# Side-chain replacements in a nanobody against ferredoxin-thioredoxin reductase

A histidine flanked by cysteines marks the site examined here, a surface of loops and helices on the catalytic chain of Synechocystis ferredoxin-thioredoxin reductase. The binder is a 122-residue nanobody. All structures and binding outcomes are computed predictions, with no measurements behind them.

Target sequence: MTSSDTQNNKTLAAMKNFAEQYAKRTDTYFCSDLSVTAVVIEGLARHKEELGSPLCPCRHYEDKEAEVKNTFWNCPCVPMRERKECHCMLFLTPDNDFAGDAQDIPMETLEEVKASMA

Starting binder: QLQLVESGGGLVQPGGSLRLSCAASGFTFKYDFMAWVRQPHGKGLEYIATIYGGSGLTWYSDSVKGRFTISRDNAKNTLYLQMNSLKPEDTAMYYCAKTPYFPKSGGDLDYKGQGTQVTVSS

Co-folded model of the target and the binder:
Amino acid sequence: MTSSDTQNNKTLAAMKNFAEQYAKRTDTYFCSDLSVTAVVIEGLARHKEELGSPLCPCRHYEDKEAEVKNTFWNCPCVPMRERKECHCMLFLTPDNDFAGDAQDIPMETLEEVKASMA
Amino acid sequence: QLQLVESGGGLVQPGGSLRLSCAASGFTFKYDFMAWVRQPHGKGLEYIATIYGGSGLTWYSDSVKGRFTISRDNAKNTLYLQMNSLKPEDTAMYYCAKTPYFPKSGGDLDYKGQGTQVTVSS
Repeated sequence: MTSSDTQNNKTLAAMKNFAEQYAKRTDTYFCSDLSVTAVVIEGLARHKEELGSPLCPCRHYEDKEAEVKNTFWNCPCVPMRERKECHCMLFLTPDNDFAGDAQDIPMETLEEVKASMA
Repeated sequence: QLQLVESGGGLVQPGGSLRLSCAASGFTFKYDFMAWVRQPHGKGLEYIATIYGGSGLTWYSDSVKGRFTISRDNAKNTLYLQMNSLKPEDTAMYYCAKTPYFPKSGGDLDYKGQGTQVTVSS
């Protein structure tokens, strides 16, 4: 395992821990299909590595560096913080049709999804 | 090379039905969303139906919910949109698209088909 792979796994684990803690703090839940959750967490980790901040992966940006500086879409984004509105289906209120009952996700699930995306 | 080719459009009377197809090639990932998006002449794109490749979770816009059904045939690598109870307001160019994330109204999608025209008129 290379140093790059080890660093990527640390960032992925950090984003996993952030998402789990934030879901519990806000009384929100992951998607009923945790592979959706895993794809989003992988995207957050990738942006954290590339940009230094976990910019929302679910949107198109003309200039990602400017958006990171602006902070509005850095996870947890302003819509999520103010209205519990997550466009990625990462943090879902219990009444959302896509909400599951989990606030934890196995690291193995994240690794499996990341490997299949490579 | 990812390719998406839409077909099945045409002229139909109000109340009629059409089935759109999107032949997909060049990808095998199960963790993508597939979507149908429409563009009425001179207007912006509207997401109308989405299916997740993993579990088959679906979403429909309010404008089509109950009338349209999205489905996928993995053996044929083909996406479908069954359109029932068609209205003149459904007249648009219809595109299929693929995106790694759920396409909400504020998000973008990567679509590459030429589209198929659906015209609903008396």

Each step makes one or more replacements in the parent, the best design up to that point, and is compared with it.

## 1. Positions 52 and 101

Binder tyrosine 52 changes to aspartate and tyrosine 101 to isoleucine. Tyr52 hydrogen-bonds to target Ser35 and touches Val36, while Tyr101 lies against target Val39, Val40, Pro57 and Cys58 and hydrogen-bonds to Arg46. With this pair, the binder ends up with far worse predicted binding.

No reliable pose emerges. Losing aromatic rings that combine nonpolar contact with hydrogen bonding is a plausible cause, though their effects cannot be separated.

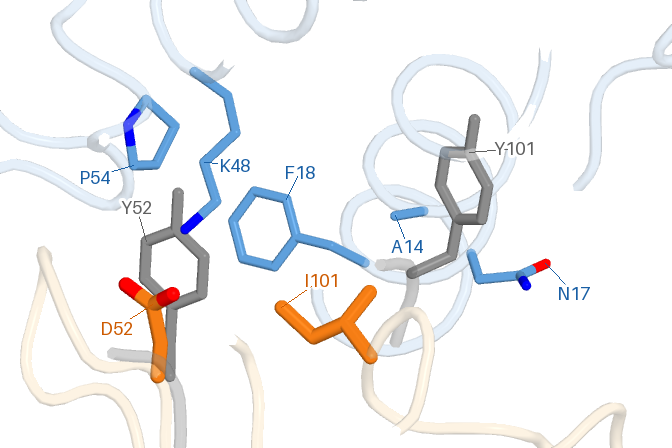
Tyrosine 52 to aspartate and tyrosine 101 to isoleucine, with the parent overlaid on the new pose, old side chains gray, new ones orange, and target Ala14, Asn17, Phe18, Lys48 and Pro54 blue. Here and below, any dashes link polar atoms that lie close in one sampled model; the discussion ignores those that don't recur across predictions.

## 2. Position 57

Binder leucine 57, which rests on target Phe98, changes to methionine. The variant's predicted affinity probably sinks below the parent's. Its placement on the target is uncertain, so contacts cannot explain the cost of this conservative replacement.

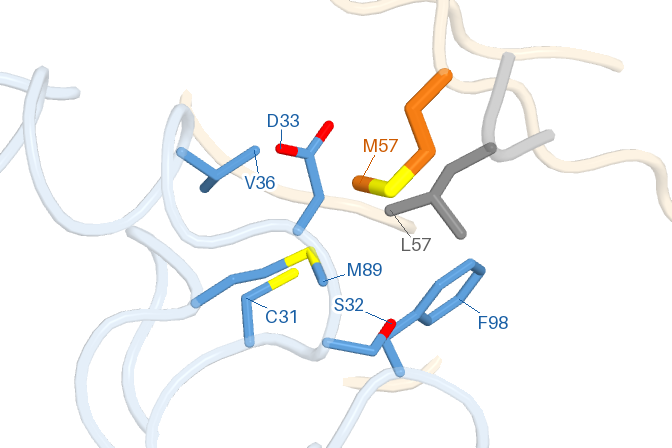
Leucine 57 to methionine, with target Cys31, Val36, Met89 and Phe98.

## 3. Position 28

Binder threonine 28, which has no stable contact with the target, changes to valine. In simulations of the complex, the variant binds about as favorably as the parent, which is retained.

Val28 also stays off the target, which probably explains the tolerance. Elsewhere, binder Tyr52 adds contact with target Ser35, and binder Phe102 with target Phe98, without evident benefit.

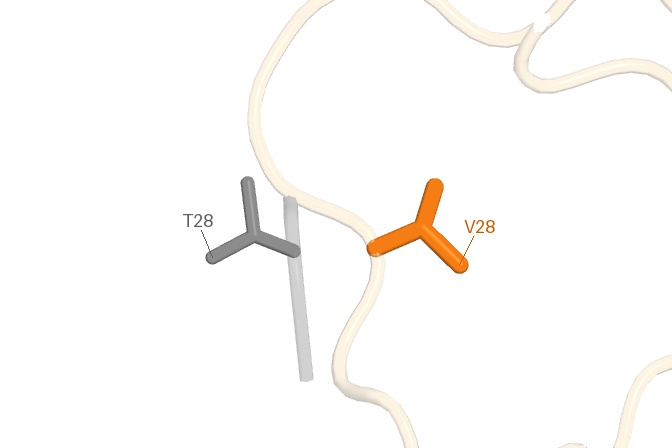
Threonine 28 to valine, with the parent overlaid on the new pose and no target residue near enough to draw.

## 4. Position 102

Binder phenylalanine 102, which sits against target Met89, changes to tryptophan. The prediction: likely a poorer binder than the parent.

Trp102 still meets Met89. Binder Tyr101 gains a hydrogen bond to target Glu42, but binder Tyr31 loses target Ser35, Val113 and Ser116. Accommodating the larger ring may disturb the fit elsewhere.

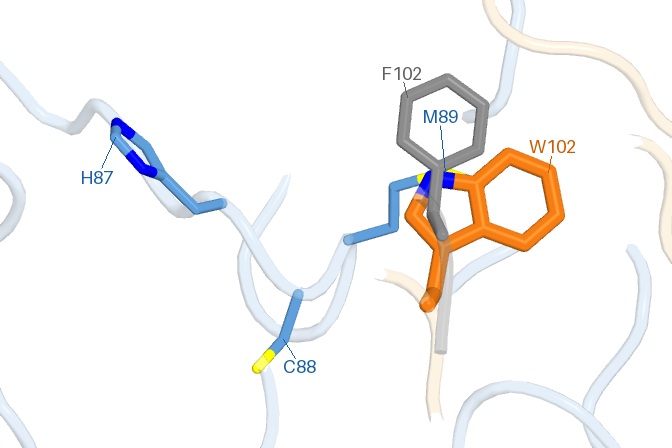
Phenylalanine 102 to tryptophan, with target His87, Cys88 and Met89.

## 5. Positions 31 and 52

Binder tyrosines 31 and 52 both change to tryptophan. Tyr31 touches target Ser35, Val39, Val113 and Ser116, and Tyr52 engages target Ser35 and Val36. The main finding is that the pair weakens the modelled interaction.

Trp31 adds target Met117 and a hydrogen bond to Ser116, and Trp52 reaches target Val39. However, the pose shifts: binder Tyr101 leaves target Val39 and Pro57, and binder Lys104 leaves target His87. The bigger rings appear to gain local contact at the expense of the overall fit.

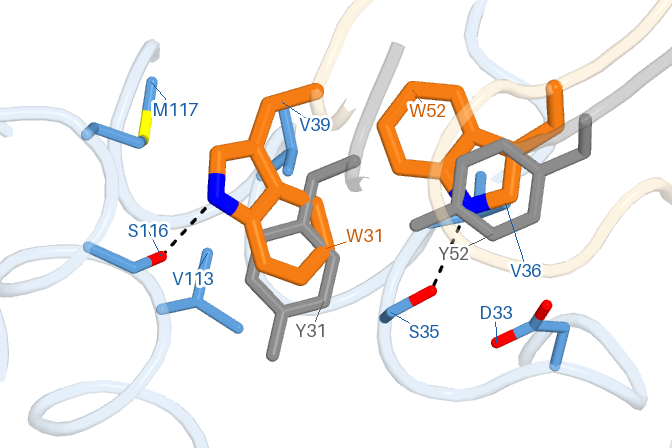
Tyrosines 31 and 52 to tryptophan, with target Ser35, Val36, Val39, Ser116 and Met117.

## 6. Positions 28, 29 and 57

Binder threonine 28 changes to valine, phenylalanine 29 to serine and leucine 57 to methionine. Thr28 has no lasting partner, Phe29 lies on target Ser116 and Met117, and Leu57 meets target Phe98. With these replacements, the binder ends up binding better in the prediction and becomes the parent.

Neither Val28 nor Ser29 holds the target, while flexible Met57 spans target Cys31 and Phe98. Methionine alone is unfavorable in step 2 and valine alone is neutral, so the gain probably depends on Ser29 or on the combination.

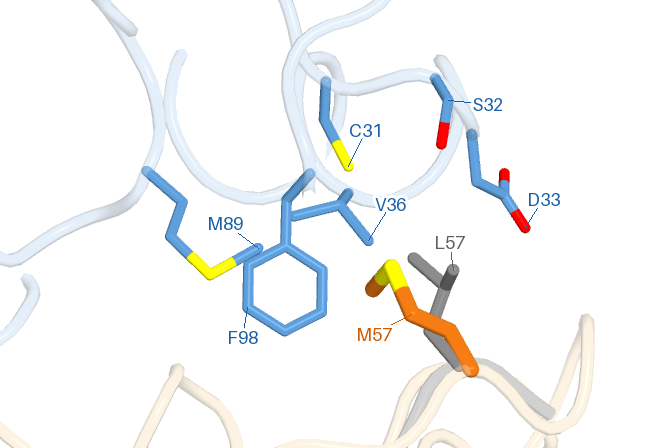
Leucine 57 to methionine, with target Cys31, Asp33, Val36 and Phe98.

## 7. Positions 55, 101 and 107

Binder serine 55 changes to asparagine, tyrosine 101 to phenylalanine and glycine 107 to methionine. Ser55 and Tyr101 hydrogen-bond to target Asp33 and Arg46, respectively, and Gly107 has no persistent contact. Computed affinity probably falls far below the parent's.

Asn55 still reaches Asp33, now with a backbone hydrogen bond, and Met107 finds no partner. Phe101 keeps the ring contacts but lacks the hydroxyl for Arg46. That loss may matter, as may the loss of glycine's flexibility.

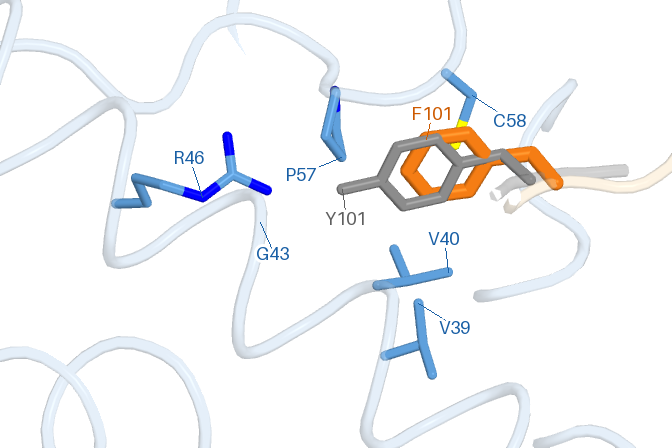
Tyrosine 101 to phenylalanine, with target Val39, Val40, Arg46, Pro57 and Cys58.

## 8. Positions 52 and 102

Binder tyrosine 52, on target Ser35 and Val36, changes to phenylalanine, and phenylalanine 102, on target Met89, changes to tryptophan. In simulations, the variant binds about as favorably as the parent and is not kept.

Phe52 gives up the hydrogen bond but lies against target Asp33, Ser35 and Val36, and Trp102 touches target Met89 and Phe98. The hydroxyl at 52 seems dispensable here, and the cost of Trp102 in step 4 appears to depend on context.

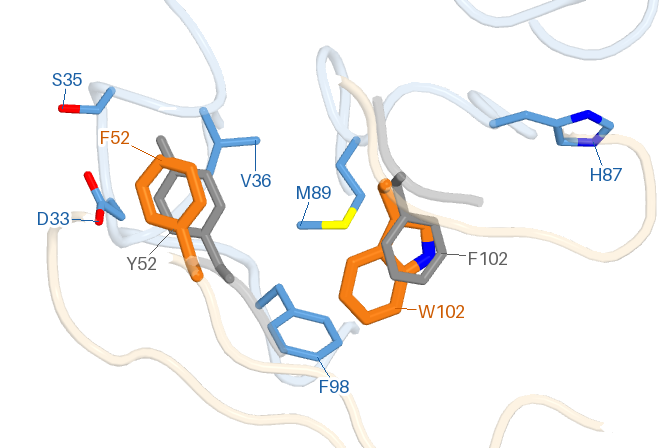
Tyrosine 52 to phenylalanine and phenylalanine 102 to tryptophan, with target Ser35, Val36, Met89 and Phe98.

## 9. Position 58

Binder threonine 58, which only grazes target Phe98, changes to isoleucine. The prediction: likely a better binder than the parent, which it succeeds.

Ile58 is equally peripheral, so its own contacts do not explain the gain. Binder Lys104 regains contact with target His87, suggesting an indirect effect.

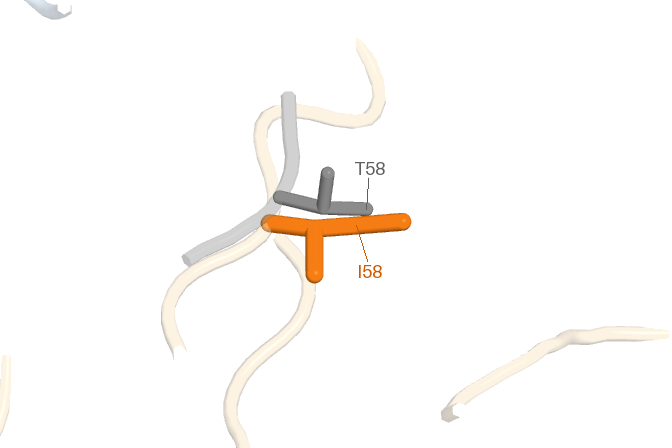
Threonine 58 to isoleucine, with no target residue near enough to draw.

## 10. Positions 100 and 106

Binder proline 100 and glycine 106 both change to tyrosine. Pro100 brushes target Val39, and Gly106 forms a backbone-to-backbone hydrogen bond with target His60. The net effect is to weaken the predicted interaction.

Tyr100 reaches target Met117, and Tyr106 meets target Arg59 and hydrogen-bonds to His87. However, the hydrogen bonds to His60 from binder positions 106 and 108 disappear. Proline and glycine may support a loop shape that is worth more than the added contacts.

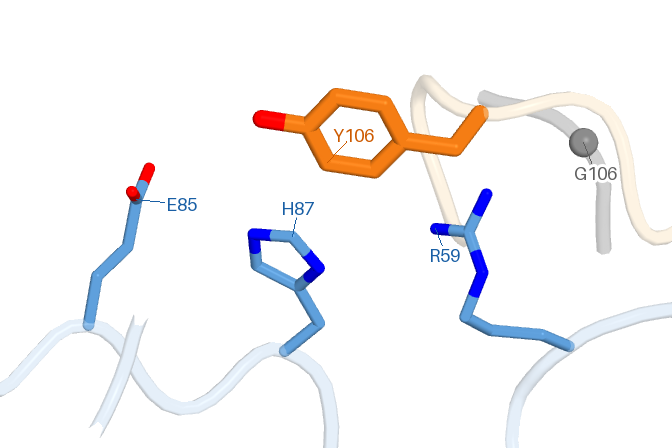
Glycine 106 to tyrosine, with target Arg59, Glu85 and His87.

## 11. Positions 58 and 105

Binder isoleucine 58 changes to tyrosine and serine 105 to tryptophan. The old residues make only glancing contact with target Phe98 and Arg59, respectively. With this pair, the binder ends up with better predicted binding, and both replacements are carried forward.

Tyr58 remains marginal. Trp105 takes over from binder Lys104 against target His87, and binder Phe102 gains target Phe98. A broad aromatic ring against the histidine is a plausible source of the gain, although this step does not isolate it.

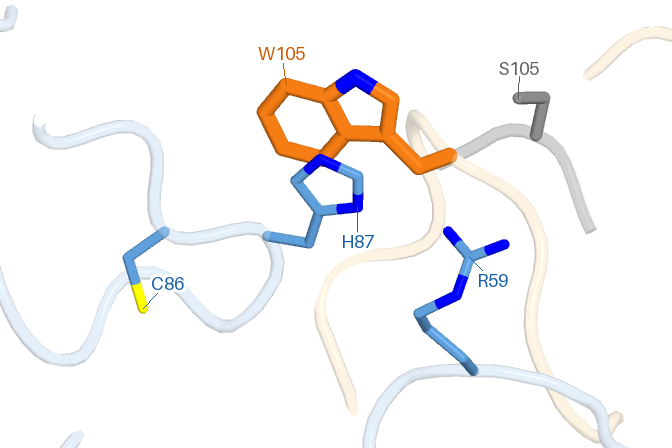
Serine 105 to tryptophan, with target Arg59, Cys86 and His87.

## 12. Positions 58, 100 and 105

Binder tyrosine 58 changes to threonine, proline 100 to glycine and tryptophan 105 to aspartate. Tyr58 and Pro100 skim target Phe98 and Val39, respectively, while Trp105 rests on target His87. The variant's modelled affinity probably drops far below the parent's.

Asp105 touches and hydrogen-bonds to His87, but binder Tyr101 loses its bond to target Arg46 and binder Phe102 leaves target Phe98. A looser loop with less aromatic surface may be responsible, and Thr58 may contribute.

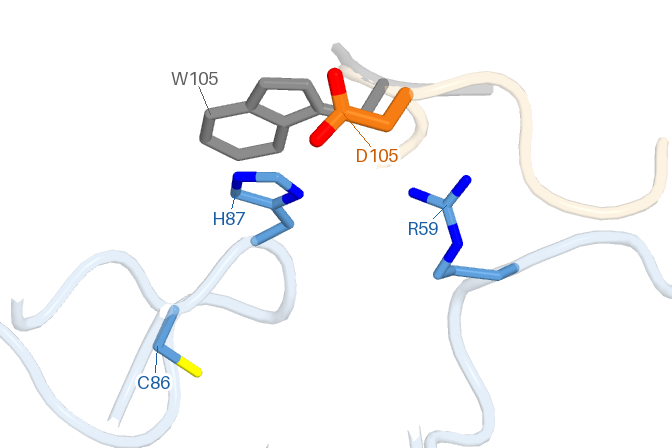
Tryptophan 105 to aspartate, with target Arg59, Cys86 and His87.

## 13. Position 108

Binder aspartate 108, which touches and hydrogen-bonds to target His60, changes to alanine. The simulated complex is about as favorable as the parent's, and Asp108 is retained.

Ala108 keeps the contact without the hydrogen bond. That bond probably adds little, as is common where water competes for polar groups.

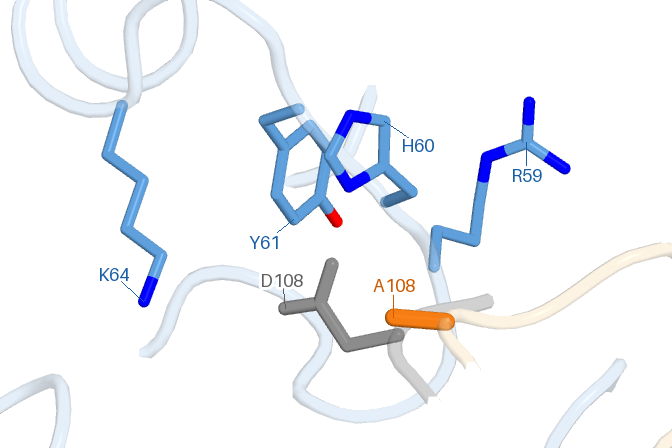
Aspartate 108 to alanine, with target Arg59, His60, Tyr61 and Lys64.

## 14. Positions 57 and 105

Binder methionine 57, on target Cys31 and Phe98, changes to leucine, and tryptophan 105, on target His87, changes to serine. The prediction: likely a much poorer binder than the parent.

Leu57 keeps only Phe98, while Ser105 touches His87 and hydrogen-bonds to its backbone. Shorter reach at 57 and less surface at 105 could each contribute.

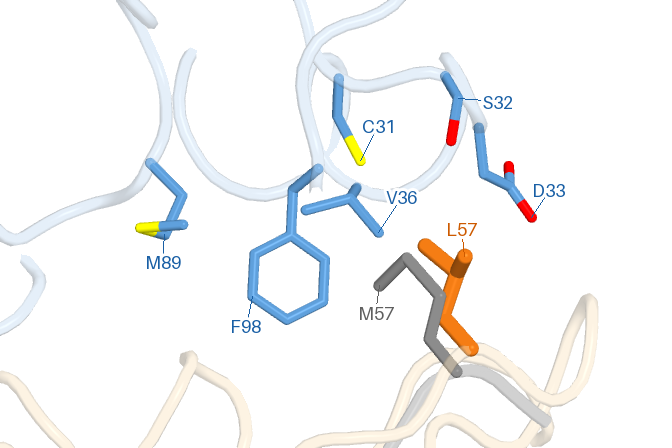
Methionine 57 to leucine, with target Cys31, Val36, Met89 and Phe98.

## 15. Positions 52, 59 and 105

Binder tyrosine 52 and tryptophan 59 change to isoleucine, and tryptophan 105 to tyrosine. Tyr52 engages target Ser35 and Val36, Trp59 meets target Phe98, and Trp105 meets target His87. The key result is that the set greatly weakens the computed interaction.

Ile59 and Tyr105 keep those partners, while Ile52 touches target Val36 and Met89 without bonding to Ser35. Binder Tyr101 slips off target Val39 and Val40. The rings at 52 and 59 may seat the binder in a way that branched side chains cannot.

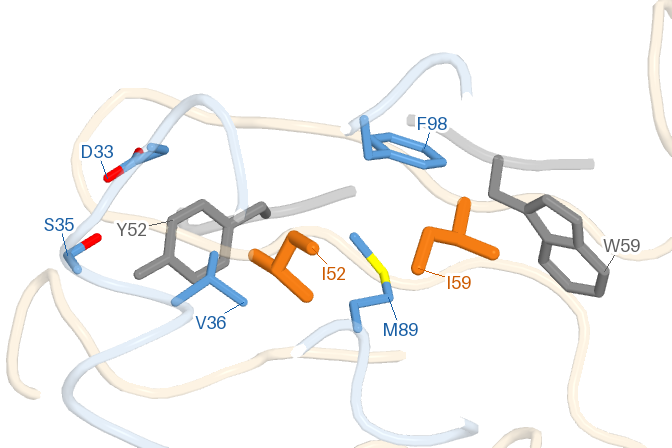
Tyrosine 52 and tryptophan 59 to isoleucine, with target Ser35, Val36, Met89 and Phe98.

## 16. Position 107

Binder glycine 107, in light contact with target Cys58, Arg59 and His60, changes to glutamate. Predicted affinity probably sinks far below the parent's.

Glu107 finds no stable partner, and the hydrogen bond from binder Asp108 moves to the backbone of target His60. This position probably lacks room for a side chain or needs a backbone shape suited to glycine, which also fits the methionine result in step 7.

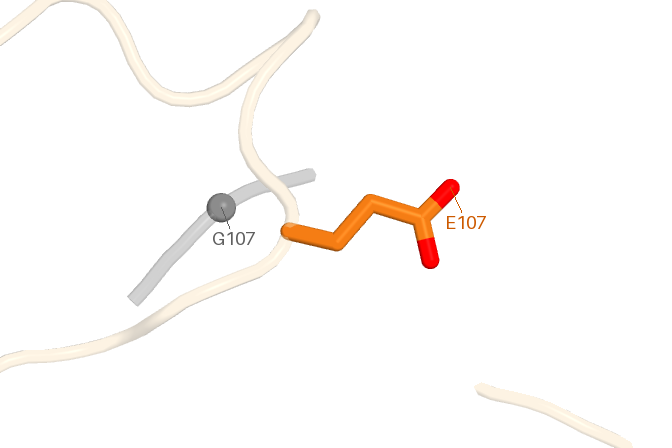
Glycine 107 to glutamate, with the parent overlaid on the new pose and no target residue near enough to draw.

## 17. Positions 57, 105 and 107

Binder methionine 57 changes to glutamine, tryptophan 105 to histidine and glycine 107 to arginine. Met57 touches target Cys31 and Phe98, Trp105 rests on target His87, and Gly107 skirts target Cys58 through His60. In simulations, the variant binds far less favorably than the parent.

The pose is too uncertain to assign contacts. The result is consistent with a need for glycine at 107, although the other replacements may share the cost.

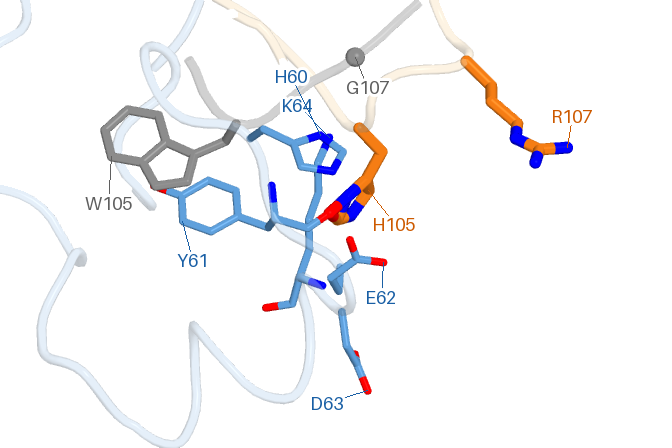
Tryptophan 105 to histidine and glycine 107 to arginine, with the parent overlaid on the new pose beside target His60 through Lys64.

## 18. Position 105

Binder tryptophan 105, which lies on target His87, changes to tyrosine. The prediction: likely on par with the parent, which stays.

Tyr105 touches His87 and also target Glu85, so either large aromatic ring seems adequate. This points to the isoleucines as the likelier cause of the loss in step 15.

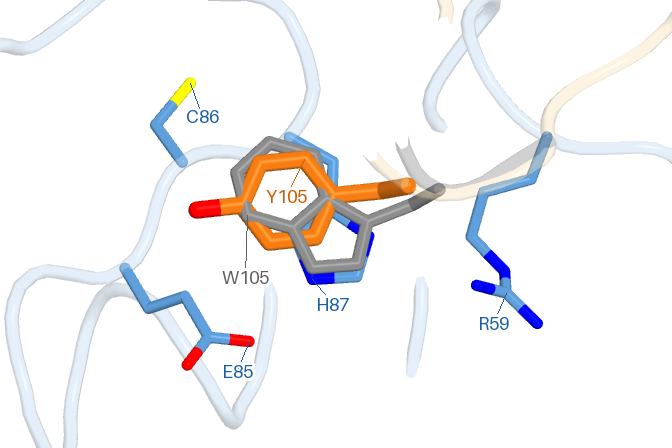
Tryptophan 105 to tyrosine, with target Arg59, Glu85, Cys86 and His87.

## 19. Positions 58 and 105

Binder tyrosine 58, at the fringe of target Phe98, changes to threonine, and tryptophan 105, on target His87, changes to aspartate. With this pair, the binder ends up binding far worse in the model.

Asp105 forms a salt bridge with target Arg59 but leaves His87. Binder Ser55 and Tyr101 lose their hydrogen bonds to target Asp33 and Arg46. The charge pair apparently cannot offset these losses, and a drop like that in step 12 occurs even with Pro100 intact.

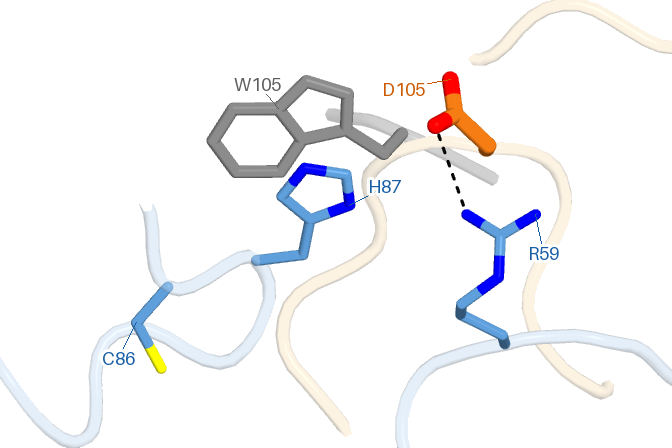
Tryptophan 105 to aspartate, with target Arg59, Cys86 and His87.

## The resulting design and the target's preferences

The best design is the variant from step 11, which is predicted to bind far better than the start. It carries Val28, Ser29, Met57, Tyr58 and Trp105.

Final binder: QLQLVESGGGLVQPGGSLRLSCAASGFVSKYDFMAWVRQPHGKGLEYIATIYGGSGMYWYSDSVKGRFTISRDNAKNTLYLQMNSLKPEDTAMYYCAKTPYFPKWGGDLDYKGQGTQVTVSS

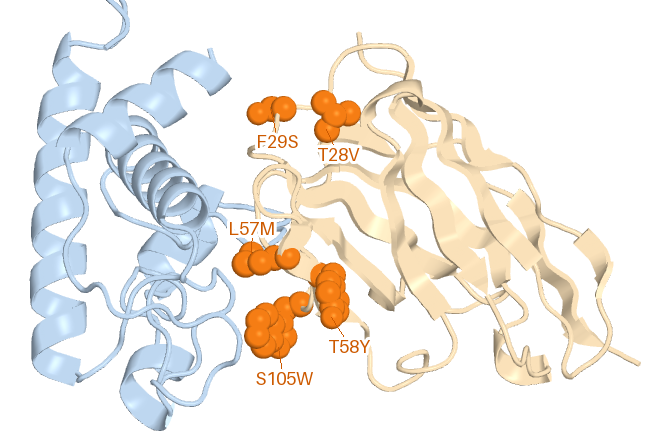
The whole final complex, with the target pale blue, the binder pale orange and side chains that differ from the start as orange spheres.

The predictions favor a largely aromatic binding face. Binder Tyr101 covers target Val39, Val40, Pro57 and Cys58 and bonds to Arg46, a bond repeatedly missing in much poorer variants. Binder Tyr31, Phe33 and Tyr52 line the target helices, with phenylalanine tolerated at 52 in the combination tried. Binder Met57, Trp59 and Phe102 gather around target Phe98, although methionine is favored only alongside other replacements. Tryptophan or tyrosine at binder position 105 suits target His87. At binder position 58, isoleucine outperforms threonine and tyrosine is compatible, despite little direct contact. Binder Ser55 and Asp108 add hydrogen bonds to target Asp33 and His60, the latter apparently dispensable.

The predictions disfavor replacing binder Gly107. They also disfavor combinations that put aspartate or serine at 105, isoleucine at 52 and 59, tryptophan at 31 and 52, or tyrosine at 100 and 106. Added bulk appears most useful where it leaves Tyr101 seated and the neighboring loop's shape intact.